Engineer: The target is a bacterial NADAR family protein: MQEVYYFQAQKFVGTPHADQIRQVKTPKDAARMGRERSRPLRPDWEQVKDDIMRKAVLRKFETHADIREELLSTGDELIVENAPGDYYWGCGADGSGKNMLGQILVEVREIVRLSNQQ

The starting nanobody, numbered sequentially along its chain, is: EVQLVESGGGLVQAGGSLRLSCAASGRINNIAYIGWFRQAPGKERTFVARISRRIGRTYYADSVKGRFTISRDNAKNTVYLQMNSLKPEDTAIYYCAADDITSLFDEYYYWGQGTQVTVSS

Analyst: Every structure and outcome here is a computed prediction, with no binding measured.

Engineer: With arginine in place of the binder's Asp100, how does binding compare with the starting design?

Analyst: It is predicted to bind better. Asp100, in CDR3, only grazes the target's Lys60 and Ile67, whereas arginine forms a salt bridge with its Glu81. A long, positive side chain probably suits this acidic spot. This candidate becomes the current lead.

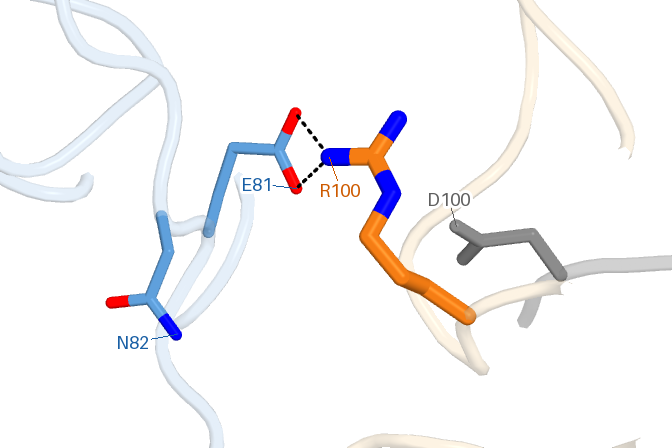
Arginine in place of Asp100 near the target's Glu81 and Asn82, with the old side chain gray, the new orange and target residues blue. Throughout, dashed lines are the polar contacts of just the one model drawn; some don't hold up in repeat predictions, and the text doesn't count them.

Engineer: Do phenylalanine in place of Tyr33, glycine in place of Ser52, leucine in place of Ile101 and aspartate in place of Phe105 together damage the interface?

Analyst: No, predicted binding improves. Positions 33 and 52 give up hydrogen bonds to the target's Asp66 and Glu70, but Phe33 rests against Asp66 and Ile67. The binder's Leu101 keeps hydrophobic contact with the target's Phe61 and Leu71 and adds a backbone hydrogen bond to Lys60. Asp105 trades aromatic packing for a salt bridge with the target's Arg35. No mutation can be credited alone, and all four carry forward.

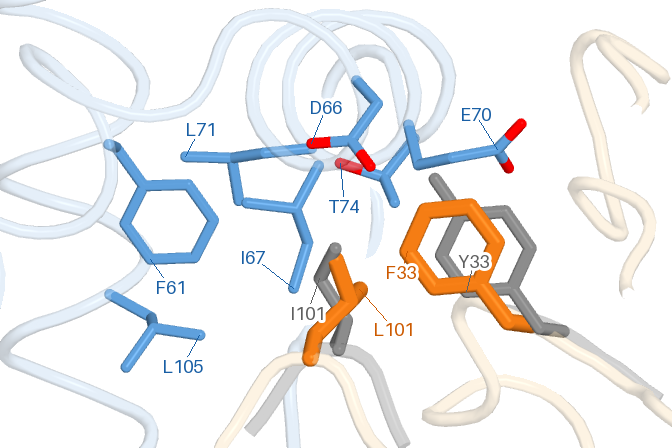
Leucine in place of Ile101 and phenylalanine in place of Tyr33, with the target's Phe61, Asp66, Ile67, Glu70 and Leu71.

Engineer: If I introduce tryptophan in place of Arg53, does binding go down?

Analyst: No, it is expected to go up. This CDR2 position goes from brushing the target's Glu70 to hydrogen bonding with it through the backbone. The ring makes no clear contact, so it may help by shaping the loop. Trp53 joins the current lead.

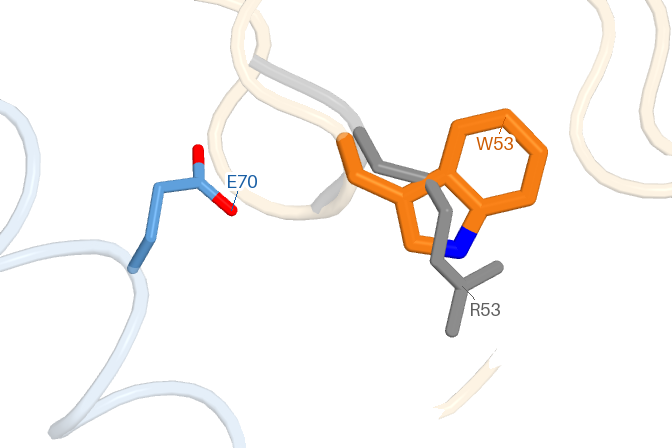
Tryptophan in place of Arg53, with the target's Glu70.

Engineer: Does threonine in place of Ile55 weaken or strengthen the association?

Analyst: It weakens it in the prediction. Ile55, in CDR2, lies across Glu69, Glu70 and Ser73 on a target helix. Threonine adds a hydrogen bond to Glu70 but loses Ser73, suggesting that nonpolar coverage matters more here. Ile55 stays.

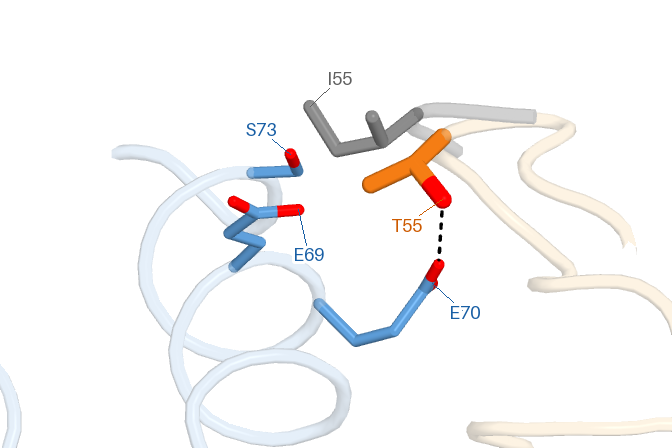
Threonine in place of Ile55, with the target's Glu69, Glu70 and Ser73.

Engineer: Does threonine in place of Ile28 do anything to binding?

Analyst: Not really, it is predicted to be neutral. Neither side chain at this CDR1 position keeps in touch with the target. The binder's Asp105 loses its bridge to Arg35 amid other CDR3 shifts, at no apparent net cost. The current lead stands.

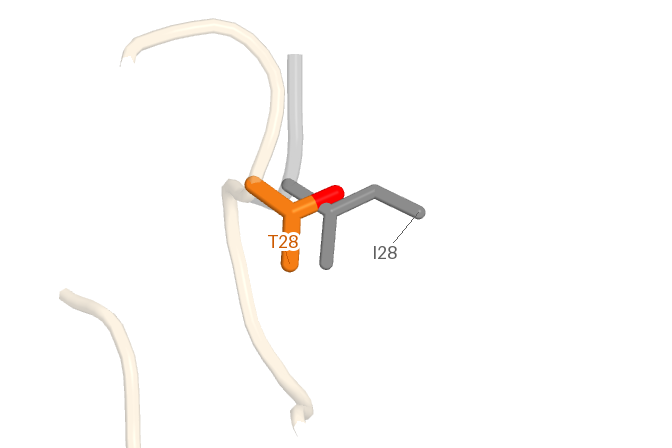
Threonine in place of Ile28, with no target residue close enough to draw.

Engineer: With valine in place of Ile55, tyrosine in place of Asp99 and aspartate in place of Arg100, how does binding compare with the current lead?

Analyst: It is predicted to be worse. Tyr99 gains contact with the target's Ile67, but the shorter Val55 misses Ser73, and Asp100 puts a negative charge beside Glu81 where a salt bridge was. Both losses echo earlier candidates, though their shares are unknown. None is kept.

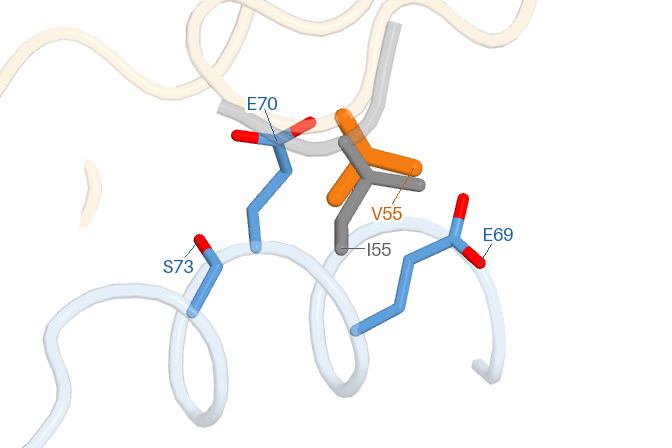
Valine in place of Ile55, with the target's Glu69, Glu70 and Ser73.

Engineer: Do leucine in place of Ala32, valine in place of Tyr59, isoleucine in place of Leu101 and isoleucine in place of Thr102 harm the interface?

Analyst: Yes, predicted binding suffers greatly, and the binder has no reliable placement from which to read contacts. In the current lead, Ala32 touches the target's Ile67, Tyr59 its Asp66, and Thr102 hydrogen bonds to its Glu81. Leucine might crowd the first site, and isoleucine cannot make threonine's hydroxyl bond. Earlier designs accommodate Ile101, so it is a less likely culprit. All are dropped.

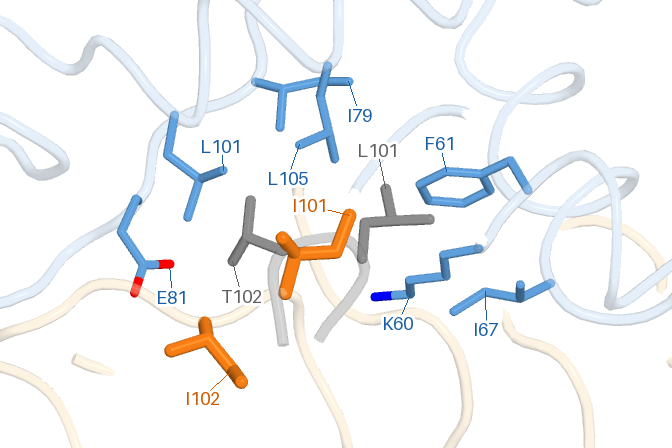
Isoleucine in place of both Leu101 and Thr102, laid onto the earlier design's pose, with the target's Lys60, Phe61, Glu81 and Leu105.

Engineer: If I introduce aspartate in place of Asn29, asparagine in place of Phe33, leucine in place of Ile55 and phenylalanine in place of Asp105, does binding go down?

Analyst: Yes, the prediction drops sharply. Asn33 hardly reaches the target's Ile67, and the binder's Ala32 loses it too. Asp29 makes no lasting contact, Leu55 preserves isoleucine's contacts, and Phe105 exchanges the Arg35 bridge for packing against the target's Phe7. Losing the ring at 33 is a plausible cause, though it is not isolated. The current lead stays.

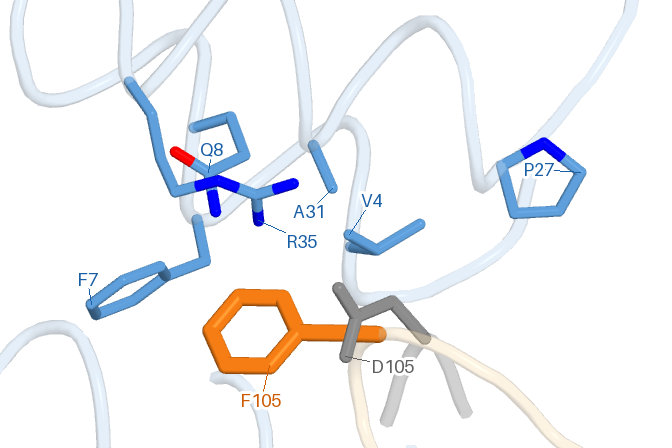
Phenylalanine in place of Asp105, with the target's Val4, Phe7, Ala31 and Arg35.

Engineer: Does serine in place of Arg57 weaken or strengthen the association?

Analyst: Neither, as modelled. The CDR2 salt bridge to the target's Glu69 disappears and serine merely skims Asp66, so that bridge seems to contribute little, as exposed charge pairs often do. Arg57 remains.

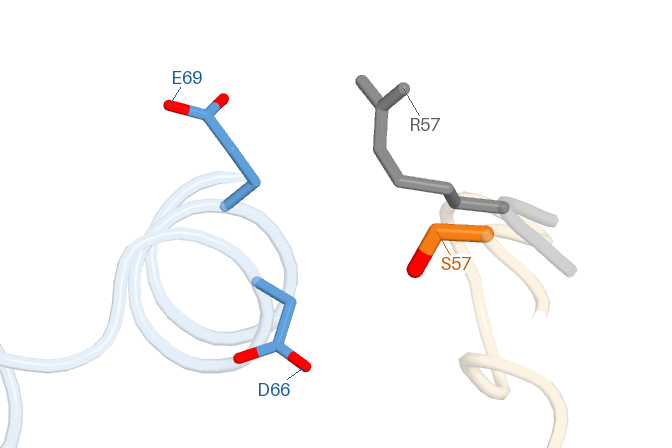
Serine in place of Arg57, with the target's Asp66 and Glu69.

Engineer: Does leucine in place of Glu107 affect binding at all?

Analyst: Yes, it is predicted to weaken it. Glu107, in CDR3, touches the target's Met1, while leucine finds no stable partner. Asp105 also loses its Arg35 bridge, but that happens harmlessly with Thr28, so the contacts don't fully explain the decline. Glu107 stays.

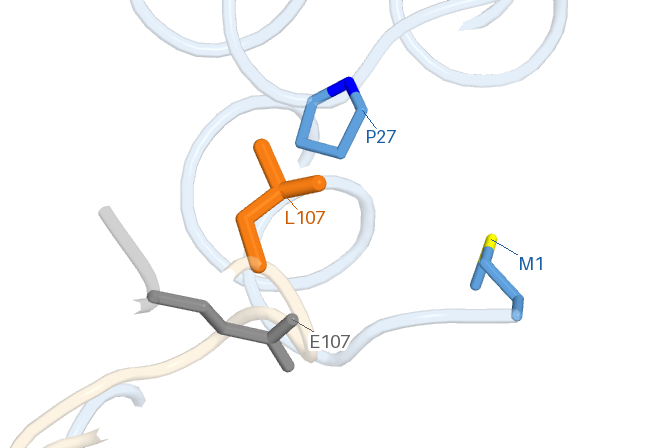
Leucine in place of Glu107, with the target's Met1 and Pro27.

Engineer: With glutamate in place of Asn29, proline in place of Gly56, alanine in place of Arg57 and threonine in place of Arg100, how does binding compare?

Analyst: It is expected to be far worse. Positions 29, 56 and 57 sit clear of the target, and the salt bridges to its Glu69 and Glu81 vanish. Given the serine result at 57, losing Arg100 probably matters more. Proline may also distort CDR2, where Ile55 slips off Glu70. None carries forward.

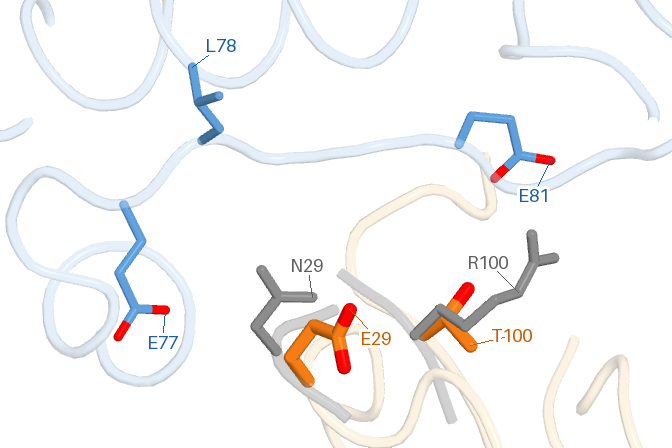
Threonine in place of Arg100 and glutamate in place of Asn29, with the target's Glu77, Leu78 and Glu81.

Engineer: Do glycine in place of Ala32, valine in place of Phe33, asparagine in place of Gly52 and arginine in place of Ile55 damage the interface?

Analyst: Yes, computed binding suffers badly. The smaller CDR1 residues both leave the target's Ile67. Asn52 gains contact with Glu70, but Arg55 loses Ser73 and forms no salt bridge despite its acidic neighbours. The binder's Leu101 also leaves the target's Leu71. Lost hydrophobic packing is a likely explanation, and the current lead stands.

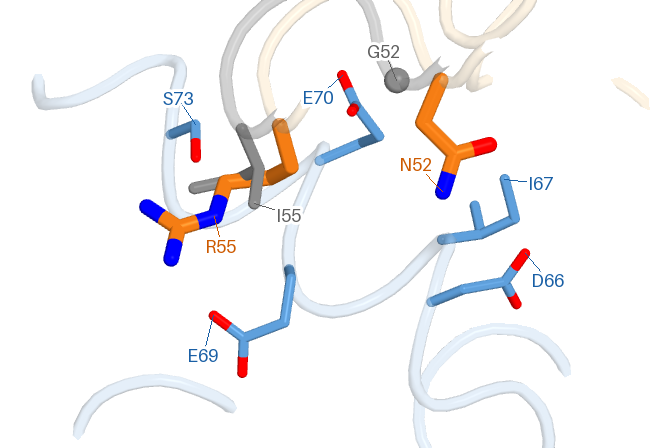
Arginine in place of Ile55 and asparagine in place of Gly52, with the target's Asp66, Ile67, Glu69, Glu70 and Ser73.

Engineer: If I introduce asparagine in place of Asp99, does binding go down?

Analyst: No, it is predicted to hold steady. Neither residue engages the target consistently, so this CDR3 charge appears to matter little. Asp99 is retained.

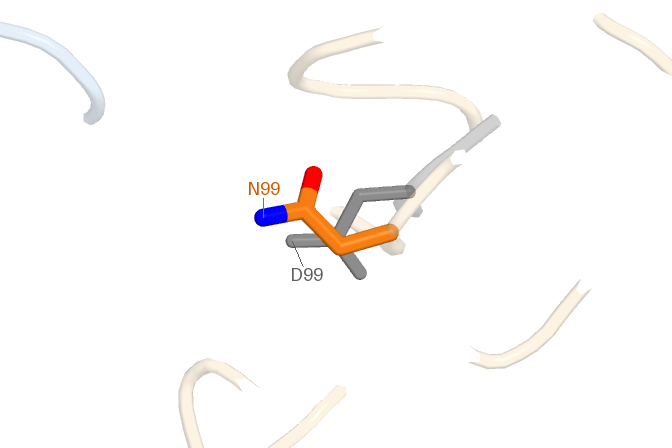
Asparagine in place of Asp99, with no target residue close enough to draw.

Engineer: Do asparagine in place of Arg27, glycine in place of Asn29 and serine in place of Tyr109 weaken or strengthen the association?

Analyst: They strengthen it in the prediction. Arg27 only leans on the target's Asn82, whereas Asn27 hydrogen bonds to it and to the backbone of Val80. The binder's Glu1 also bonds to Asn82, while Gly29 and Ser109 stay off the target. A short amide seems to suit this target loop, though the gain belongs to the set. All three enter the current lead.

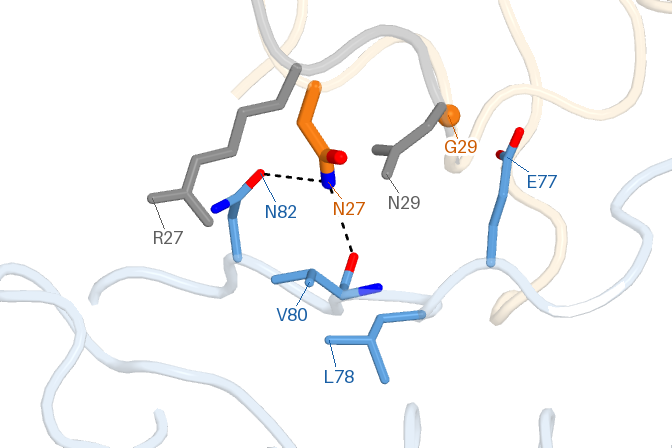
Asparagine in place of Arg27 and glycine in place of Asn29, with the target's Glu77, Leu78, Val80 and Asn82.

Engineer: Does lysine in place of Arg50 do anything to binding?

Analyst: Yes, predicted binding weakens. Lysine keeps the CDR2 salt bridge with the target's Asp66, yet the binder's Glu1 and Asn27 lose their hydrogen bonds to the loop around Asn82. Arginine's longer, broader tip may hold the binder at a more favorable angle. Arg50 stays.

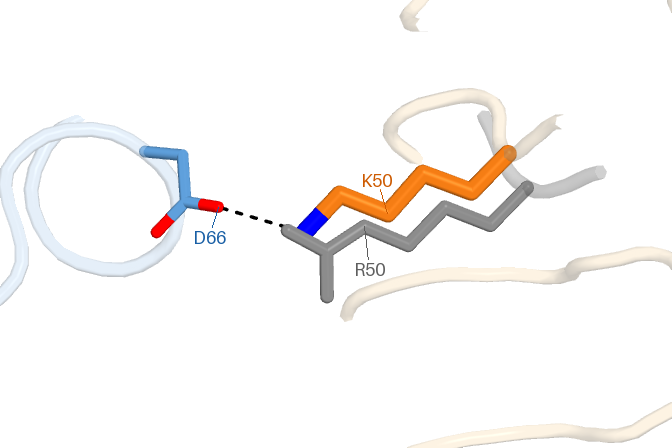
Lysine in place of Arg50, with the target's Asp66.

Engineer: With serine in place of the binder's Leu101, how does binding compare with the current lead?

Analyst: It is predicted to be far worse, with no trustworthy docked arrangement. Leucine nestles against the target's Glu70 and Leu71 while its backbone bonds to Lys60. A small polar side chain presumably leaves that hydrophobic site unfilled. Leu101 stays.

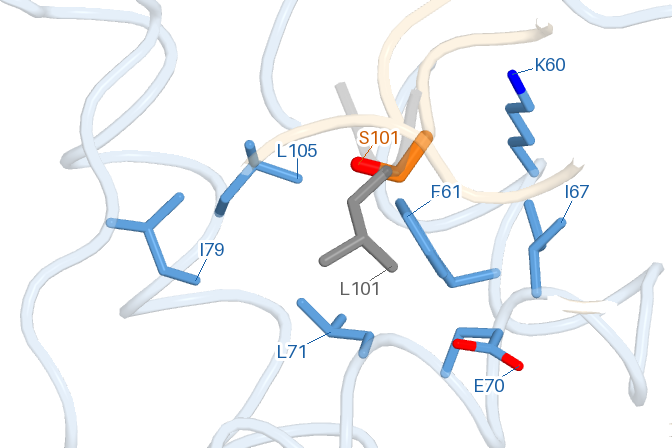
Serine in place of the binder's Leu101, with the target's Lys60, Phe61, Ile67, Glu70 and Leu71.

Engineer: Which design comes out best overall?

Analyst: The current lead, which has acquired Asn27, Gly29, Phe33, Gly52, Trp53, Arg100, Leu101, Asp105 and Ser109. It is predicted to bind far better than the start, with a confidently modelled interface.

Its sequence is: EVQLVESGGGLVQAGGSLRLSCAASGNIGNIAFIGWFRQAPGKERTFVARIGWRIGRTYYADSVKGRFTISRDNAKNTVYLQMNSLKPEDTAIYYCAADRLTSLDDEYSYWGQGTQVTVSS

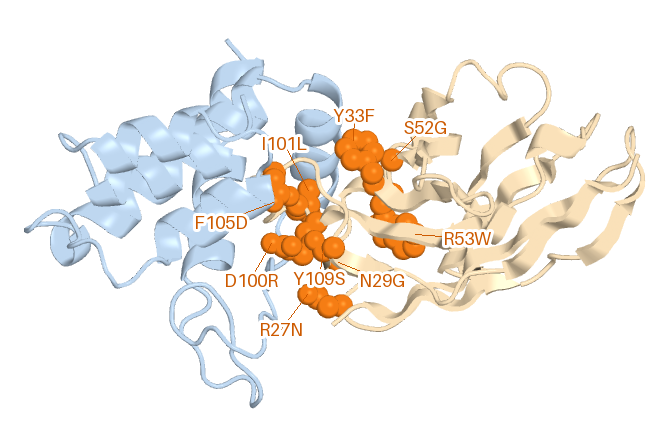
The whole final complex, with the target pale blue, the binder pale orange and side chains that differ from the start as orange spheres.

Engineer: What does this target want from a binder?

Analyst: The predictions favor hydrophobic packing bordered by well-placed polar groups. The binder's position 101 wants a sizeable aliphatic residue near the target's Leu71, and 55 favors isoleucine spanning Glu69 to Ser73. Ala32 and an aromatic ring at 33 appear to suit Ile67, while the binder's Leu104, never varied, covers Val4, Phe7 and Met53.

Among polar residues, they favor arginine at 100 facing Glu81, arginine at 50 facing Asp66 and, less certainly, Asn27 by Asn82 and Thr102 by Glu81. Trp53 and Glu107 are preferred for less clear reasons, while 28, 57 and 99 tolerate the polar replacements tried alone. The predictions argue against small polar residues at 55 or 101, shrinking the ring at 33, an acid at 100, and assuming that lysine can stand in for Arg50.